# A minibinder on the surface of an acyl carrier protein

The surface we are looking at belongs to an acyl carrier protein from Bacteroidales. It takes in both ends of the chain, an aromatic patch on a helix and a loop with exposed aliphatic side chains, all edged with acidic residues. A helical minibinder of 93 residues covers it.

Here is the target: MEFDEIKAIAFMRANSGIDTTAYDDDQLLNIIDIIWDFYEENGLLDIDADEEMDDEEDILDDLVAYATRMLKKDKQAKVDSLHIKPLIEAEIAYEQTLEPS

And here is the starting binder: SAERELERLLAEISDPRELELIADIQKNAWMIQRHEQRKYGFVSDEYADELARQLTEKYVRVAREREGIDMSREEIERIIRALVFFLKEWMAQ

A model of the two together, with the target as the first chain:
Amino acid sequence: MEFDEIKAIAFMRANSGIDTTAYDDDQLLNIIDIIWDFYEENGLLDIDADEEMDDEEDILDDLVAYATRMLKKDKQAKVDSLHIKPLIEAEIAYEQTLEPS
Amino acid sequence: SAERELERLLAEISDPRELELIADIQKNAWMIQRHEQRKYGFVSDEYADELARQLTEKYVRVAREREGIDMSREEIERIIRALVFFLKEWMAQ
Repeated sequence: MEFDEIKAIAFMRANSGIDTTAYDDDQLLNIIDIIWDFYEENGLLDIDADEEMDDEEDILDDLVAYATRMLKKDKQAKVDSLHIKPLIEAEIAYEQTLEPS
Repeated sequence: SAERELERLLAEISDPRELELIADIQKNAWMIQRHEQRKYGFVSDEYADELARQLTEKYVRVAREREGIDMSREEIERIIRALVFFLKEWMAQ
């Protein structure tokens, strides 16, 4: 199924386990953009990426660190650092729902 | 359709090592095409053709490196093309 940013945001609100009412849709969209920038910048979308990758937990830790740095640069983004990982995990879980069973 | 072709090709495969290879191909192809779709709104037939060609080159090599894979280059190519176009159709839903 197609990746849809509106559905991704709704999924993040419903499945992150945090109260997201403090965050507007643009703040959540920014997190989505940061995640996909990370994928592109780290060669995770190259055909050979699966030969060079460590386990998924190391990649998640690197992504959370990357997102924390990017969100600190954006003063309007004011995302609680404790919320970054759950929001990222919820977005990744949305991505997984799109796969064929 | 690509889905029917993929089902036909996979119906003859029961070896766990060959199924694992196919699962690896699917995950790789899906991740790459999903990024393309998010970035541009669609995956073109031209992009899918080139992706299938590049995945074939990679996974023919991988299949030779894994002992017990009894698949020819032609069989690998047919499965990869059916899989890439199935995933492209899946994303367009």

All the structures are computed, and every outcome is a prediction from the modelled interface rather than a measurement.

The binder's helix 2 lies across the target's Phe3, Trp36, Tyr39 and Leu45. Helix 3 meets the loop around target Ile47, and helix 4 meets the two termini. Mutations are always in the binder, and each variant is compared with its parent, the best design up to that point.

## The acidic rim and the target's C-terminal tail

We begin with p.Arg61Lys and p.Phe86His. Arg61, on helix 3, forms a salt bridge with target Glu51, while Phe86, on helix 4, rests against target Pro100. In this variant, predicted recognition of the target is poorer. No reliable bound arrangement emerges. Lysine keeps the charge, and histidine may be too polar a partner for proline, but we cannot separate the two effects. The starting design remains the parent.

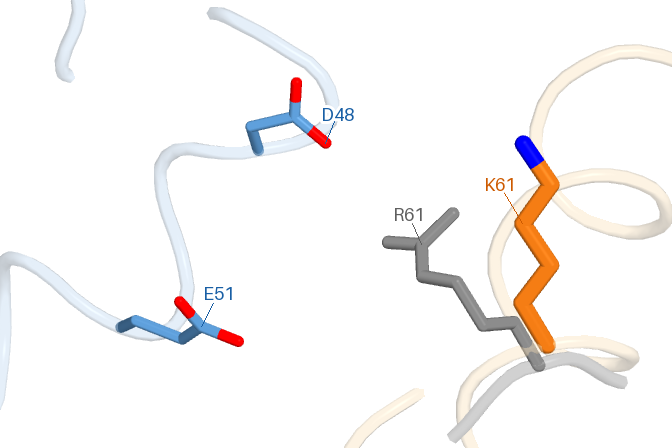
Here is p.Arg61Lys near target Asp48 and Glu51, with the old side chain gray, the new one orange and target residues blue. These views use one predicted model apiece and draw its polar contacts as dashes; the text counts only contacts that most of the models share.

Next come p.Phe86Tyr and p.Trp90Val, both on helix 4. Phe86 touches target Pro100. Trp90 lies against target Met1, Glu99 and Pro100, and hydrogen-bonds to the backbones of Met1 and Leu98. Relative to the parent, modelled binding deteriorates. The binder's position is uncertain. Valine has neither the indole's broad face nor its NH donor, a plausible cost, although the added hydroxyl at 86 could also matter.

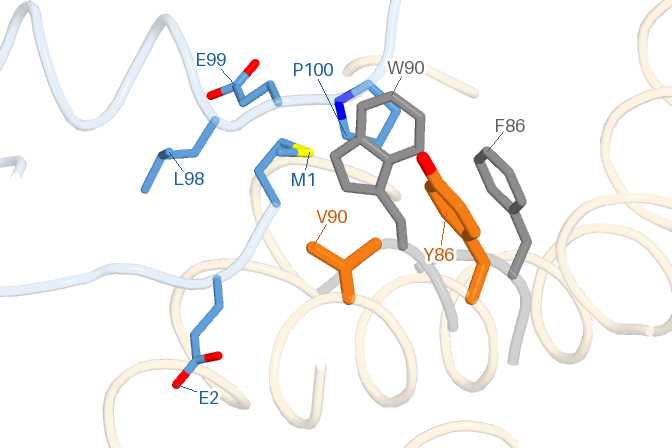
The mutations p.Trp90Val and p.Phe86Tyr are shown with target Met1, Glu2, Leu98, Glu99 and Pro100.

On helix 2, we have p.Trp30Phe with p.Arg38Glu. Trp30 covers target Leu98, Glu99 and Pro100. Arg38 lies on target Phe3 and Trp36 and forms salt bridges with Glu5 and Asp33. Predicted affinity decreases, and the complex cannot be modelled with confidence. A carboxylate facing acidic residues is likely to be repelled, and the smaller ring at 30 may add to the loss.

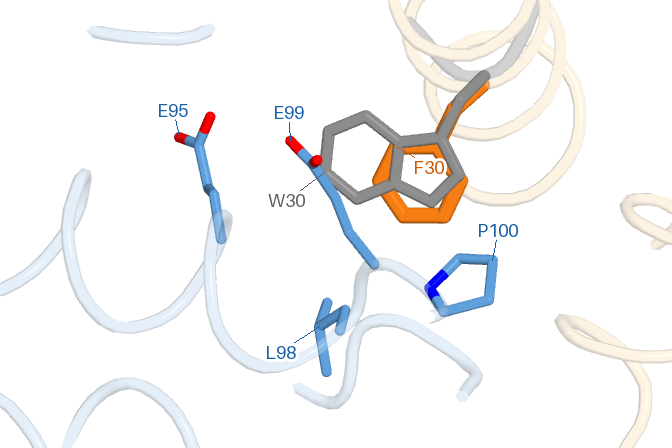
This view shows p.Trp30Phe beside target Glu95, Leu98, Glu99 and Pro100.

## The Ile47 loop, the aromatic patch and the chain ends

Now consider p.Ile32Leu and p.Tyr59Trp. Ile32, on helix 2, contacts target Ile47, and Tyr59, on helix 3, hydrogen-bonds to target Asp50. Recognition is predicted to stay about the same. Leu32 touches target Leu45, Asp46 and Ile47, while Trp59 leans on Asp50 without the hydrogen bond. Either both mutations are tolerated or their effects cancel. Neither is carried forward.

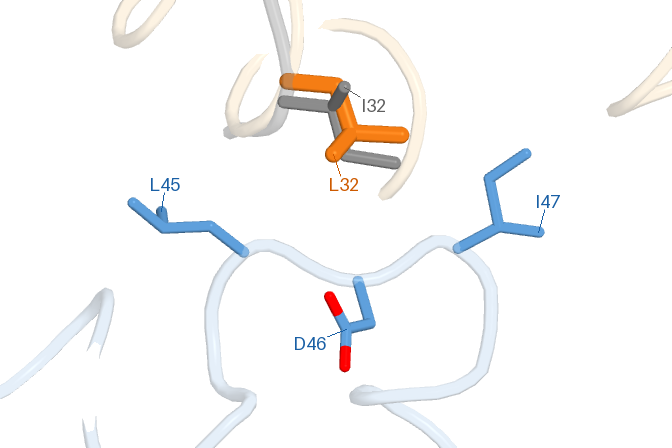
Target Leu45, Asp46 and Ile47 appear alongside p.Ile32Leu.

The next variant combines p.Arg34Gln and p.Leu55Gln. Arg34, on helix 2, rests on target Trp36 and holds Glu95 through a salt bridge and a hydrogen bond to its backbone. Leu55, on helix 3, sits against target Ile47. Computed binding deteriorates sharply. We get no dependable pose. An amide is a poor match for isoleucine's hydrocarbon surface, which could explain it, but the change at 34 is confounded with it.

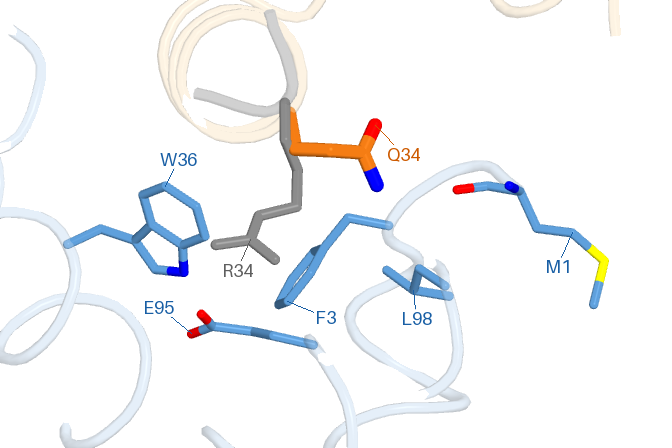
With the variant laid onto the parent's pose, p.Arg34Gln is shown near target Met1, Phe3, Trp36, Glu95 and Leu98.

Take p.Gln37Lys with p.Trp90Gly. Gln37, on helix 2, touches target Glu2 and hydrogen-bonds to the backbone of Phe3, while Trp90 spans the target's termini. Expected affinity falls below the parent's. The docking is unresolved. Glycine removes the whole side chain at 90 and may loosen the helix, and lysine may not reproduce glutamine's hydrogen bond.

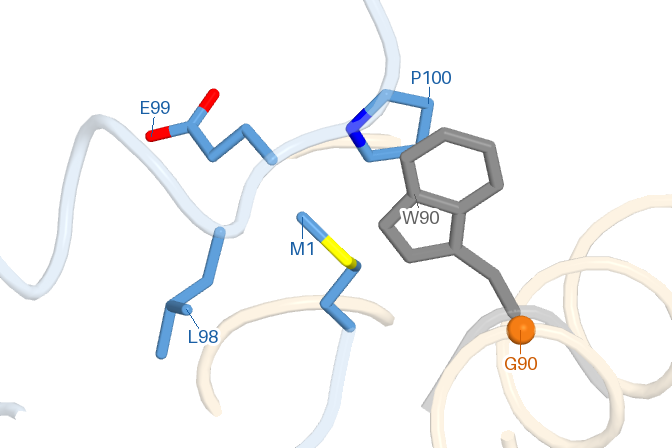
Overlaid on the parent's pose, p.Trp90Gly is seen with target Met1, Leu98, Glu99 and Pro100.

Then we have p.Arg38Ser and p.Leu51Val. Arg38 joins the target's aromatic patch to its acidic Glu5 and Asp33, and Leu51, on helix 3, contacts target Ile47. Predicted recognition is much poorer, with no trustworthy placement of the binder. Serine lacks both the reach and the charge of arginine, and the shorter valine may also withdraw from the loop.

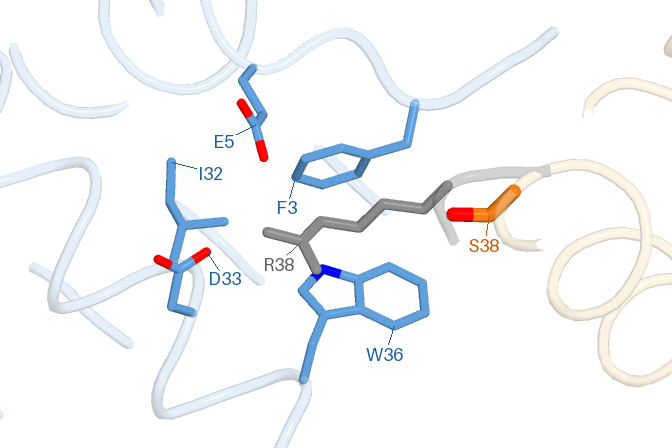
The site of p.Arg38Ser is drawn with target Phe3, Glu5, Ile32, Asp33 and Trp36.

We turn to p.Trp30Tyr and p.Met91Leu. Trp30 covers the target's tail from Leu98 to Pro100, and Met91, on helix 4, makes a main-chain hydrogen bond with target Glu2. Binding weakens in the prediction. The model cannot settle on a complex. Leucine could in principle make the same main-chain bond, so suspicion falls on the smaller ring at 30, without proof.

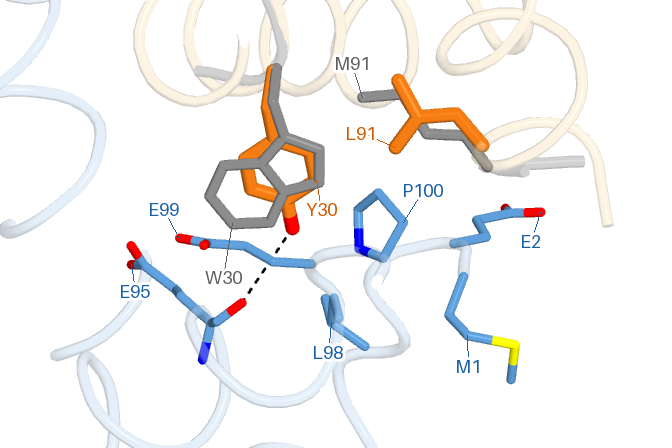
Here p.Trp30Tyr and p.Met91Leu appear with target Met1, Glu2, Glu95, Leu98, Glu99 and Pro100.

Another variant carries p.Arg34Ala and p.Leu55Arg. Arg34 contacts target Trp36 and Glu95, and Leu55 contacts target Ile47. Modelled affinity drops steeply. No bound geometry is well supported. Alanine offers little to pack with, and arginine brings a charge to a nonpolar contact, so either could be responsible. The parent is still the starting design.

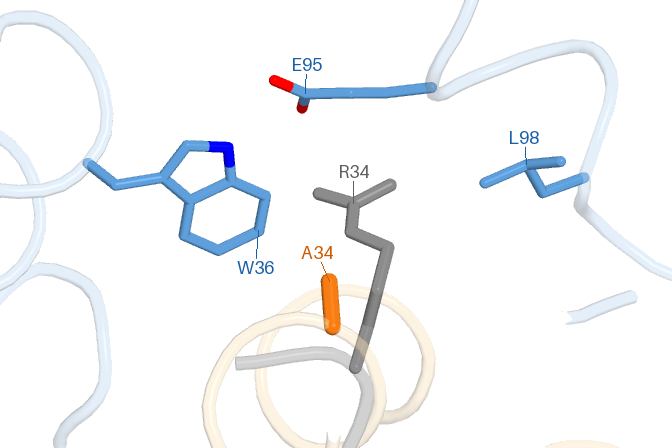
Placed on the parent's pose, p.Arg34Ala is shown by target Trp36, Glu95 and Leu98.

## Helix 2 and the target's N-terminus

Now look at p.Asn28Gln with p.Met91Ile. Asn28, on helix 2, hydrogen-bonds to the backbone of target Ile47, and Met91 pairs its main chain with target Glu2. In this variant, predicted recognition is better. Gln28 bonds to the backbones of target Asp46 and Ile47 and also packs against Ile47, while Ile91 keeps the Glu2 bond. Elsewhere, binder Arg34 gains contacts with target Leu98 and the Met1 backbone, and binder Arg61 loses its salt bridge. Glutamine's extra reach may help, though the credit belongs to the pair. This becomes the parent.

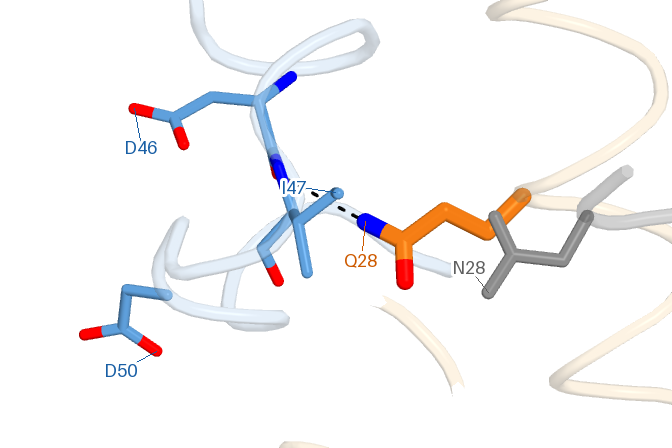
The mutation p.Asn28Gln is shown with target Asp46, Ile47 and Asp50.

In the middle of helix 2, we test p.Met31Trp and p.His35Lys. Met31 lies on target Tyr39 and Leu45, and His35 on target Trp36 and Leu45. Computed binding deteriorates greatly. Trp31 keeps methionine's partners, but Lys35 touches only Leu45. Losing a ring against Trp36 probably hurts, and the bulky indole at 31 may fit less well.

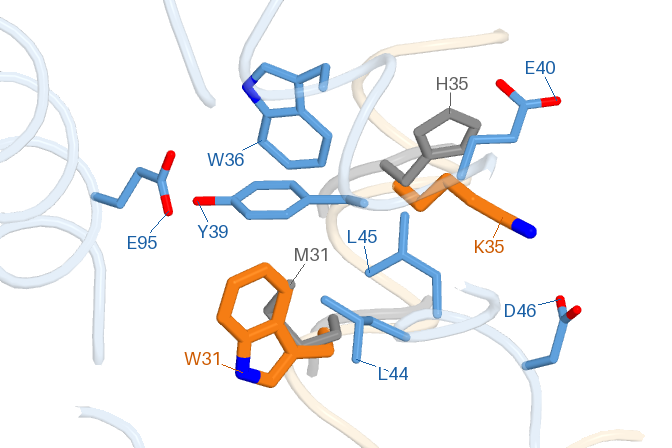
Both p.His35Lys and p.Met31Trp are drawn among target residues including Trp36, Tyr39, Glu40 and Leu45.

Next, p.Trp30Tyr is paired with p.His35Met. Trp30 faces the target's tail, and His35 contacts target Trp36 and Leu45. Predicted affinity is far below the parent's, and the binder's orientation is in doubt. Methionine is nonpolar but not flat, so this may again reflect a need for a ring at 35, alongside the reduced surface at 30.

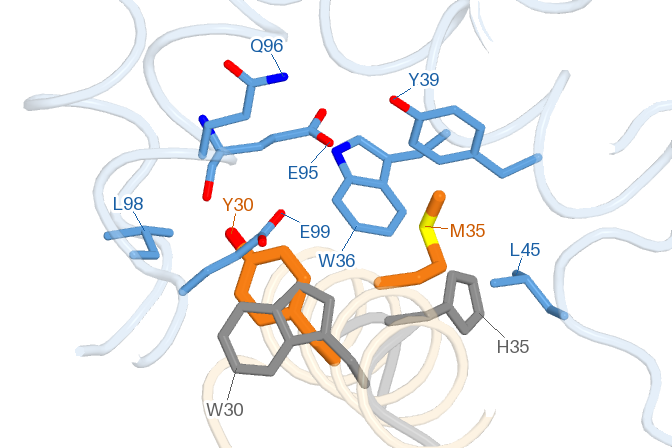
On the parent's pose, p.Trp30Tyr and p.His35Met are shown near target Trp36, Tyr39, Leu45, Glu95, Leu98 and Glu99.

What about p.Arg34Phe with p.Arg38Gln? In this parent, Arg34 lies on target Phe3, Trp36 and Leu98 and bonds to the Met1 backbone. Arg38 has its aromatic contacts and its bridges to target Glu5 and Asp33. Modelled recognition is poorer. Phe34 touches target Glu2, Phe3 and Leu98, and Gln38 only Glu2, so both leave Trp36 and those bridges disappear. Binder Gln37 and Ile91 also lose their hold on the target's N-terminus. These losses seem to outweigh new contacts from binder Lys27 to target Glu99 and from binder Trp90 to target Met1.

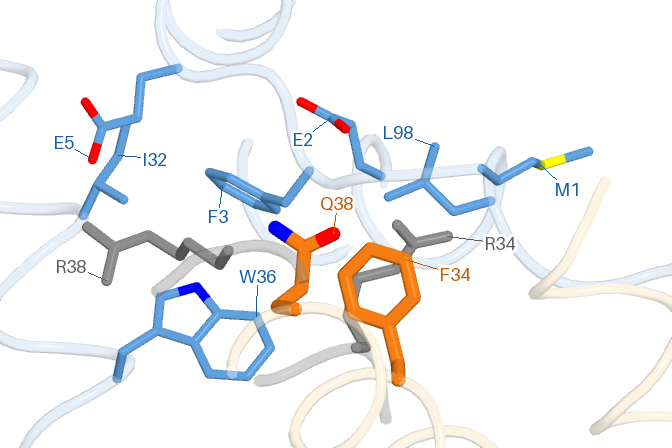
This close-up shows p.Arg34Phe and p.Arg38Gln with target residues including Glu2, Phe3, Glu5, Trp36 and Leu98.

## The flanks along the target's loop and tail

Here are p.Leu55Ala and p.Ile91Tyr. Leu55 meets target Ile47, and Ile91 makes the main-chain bond to target Glu2. Binding is predicted to weaken severely. No convincing complex results. Alanine probably leaves Ile47 less covered, consistent with the other substitutions at 55, although tyrosine might also crowd the target's N-terminus.

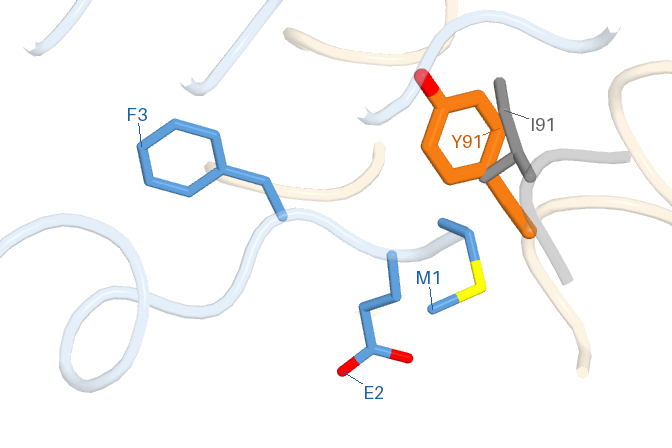
Target Met1, Glu2 and Phe3 are drawn beside p.Ile91Tyr.

Then come p.Lys27Leu and p.Gln28Gly, on helix 2. Lys27 only grazes target Asp54, whereas Gln28 bonds to the target backbone at Asp46 and Ile47 and packs on Ile47. Computed affinity decreases markedly. Leu27 just brushes target Glu99, and Gly28 has no stable partner, though binder Trp90 picks up target Met1. Lost loop contacts, a more flexible helix and less positive charge facing an acidic target could all contribute.

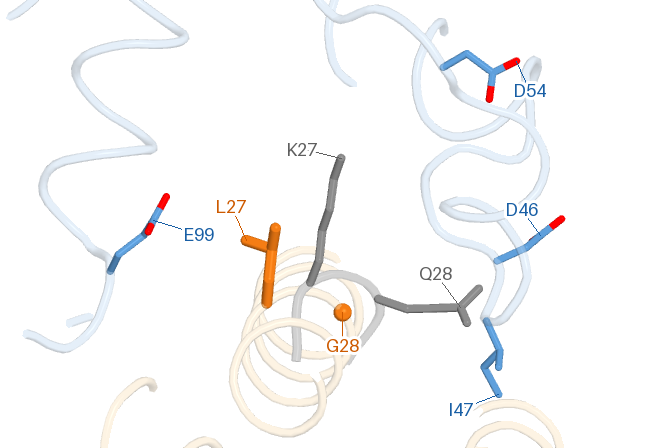
We see p.Gln28Gly and p.Lys27Leu with target Asp46, Ile47, Asp54 and Glu99.

On the same helix, take p.Gln26Arg and p.Arg34Val. Gln26 has no persistent contact with the target. Arg34 touches target Phe3, Trp36 and Leu98 and bonds to the Met1 backbone. Predicted recognition is much better. Arg26 lies against target Pro100 and hydrogen-bonds to its backbone, while Val34 keeps Phe3 and Trp36. Binder Lys27 gains a salt bridge with target Glu99, and binder Trp30 reaches target Glu95, although Gln28 lets go of the loop. Arginine's length may secure the tail while compact valine suits the aromatic patch, but neither is tested alone. This variant is the new parent.

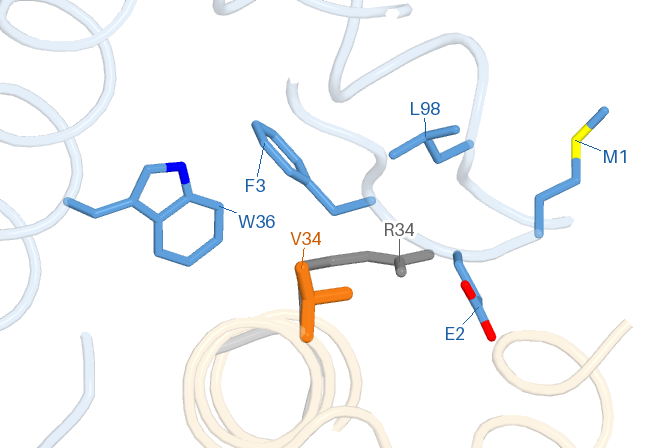
The mutation p.Arg34Val is shown with target Met1, Glu2, Phe3, Trp36 and Leu98.

Now we make p.Leu51Lys and p.Phe86Ile. Leu51 is only marginally in contact with target Ile47, and Phe86 rests on target Pro100. Relative to the parent, modelled binding deteriorates sharply. Where the binder sits becomes unclear. Aromatic faces pack well on proline, so losing the ring is a plausible cause. Leu51's faint contact explains little, though lysine could disturb the binder's own packing.

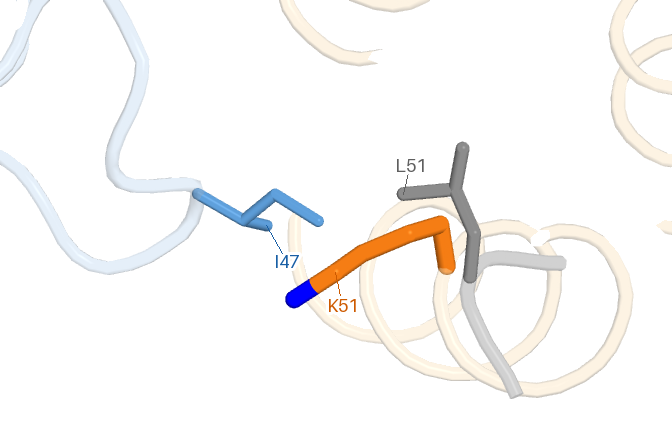
Here p.Leu51Lys is drawn near target Ile47.

## The interface as a whole

The best design carries p.Gln26Arg, p.Asn28Gln, p.Arg34Val and p.Met91Ile. Its modelled interface is confident, and its predicted binding is far better than at the start.

Its sequence is: SAERELERLLAEISDPRELELIADIRKQAWMIQVHEQRKYGFVSDEYADELARQLTEKYVRVAREREGIDMSREEIERIIRALVFFLKEWIAQ

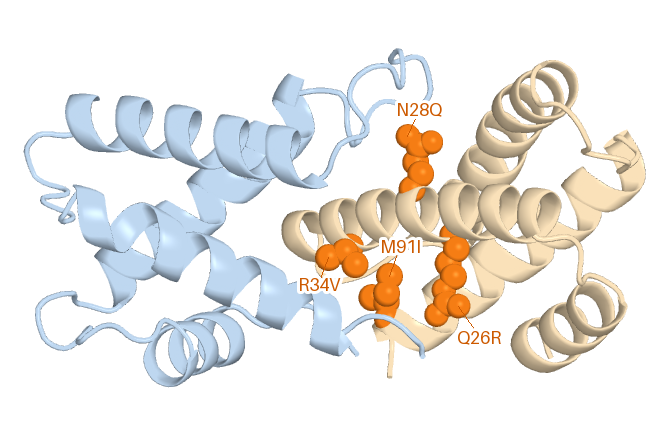
The whole final complex has the target pale blue, the binder pale orange and side chains that differ from the start as orange spheres.

So what does this target want? Because mutations come in pairs, each preference is an inference. On the target's patch of Phe3, Trp36, Tyr39 and Leu45, the predictions favor flexible Met31, compact Val34 and the ring of His35. Beside them they favor Arg38, long enough to lie on the aromatics and charged to meet target Glu5 and Asp33.

At the target's tail, they favor the broad aromatic faces of binder Trp30, Phe86 and Trp90, with Arg26 reaching Pro100 and Lys27 pairing with Glu99. The target's N-terminus takes backbone hydrogen bonds from binder Gln37, Trp90 and Ile91. Target Ile47 is best met by aliphatic side chains, Leu55 and either isoleucine or leucine at 32. Gln28 arrives with a predicted gain, but its loop contacts do not persist in the final model.

The predictions argue against removing the positive charge at 38, shrinking the tryptophans, replacing the ring at 35, putting a polar or tiny residue at 55, and placing glycine in the contact helices.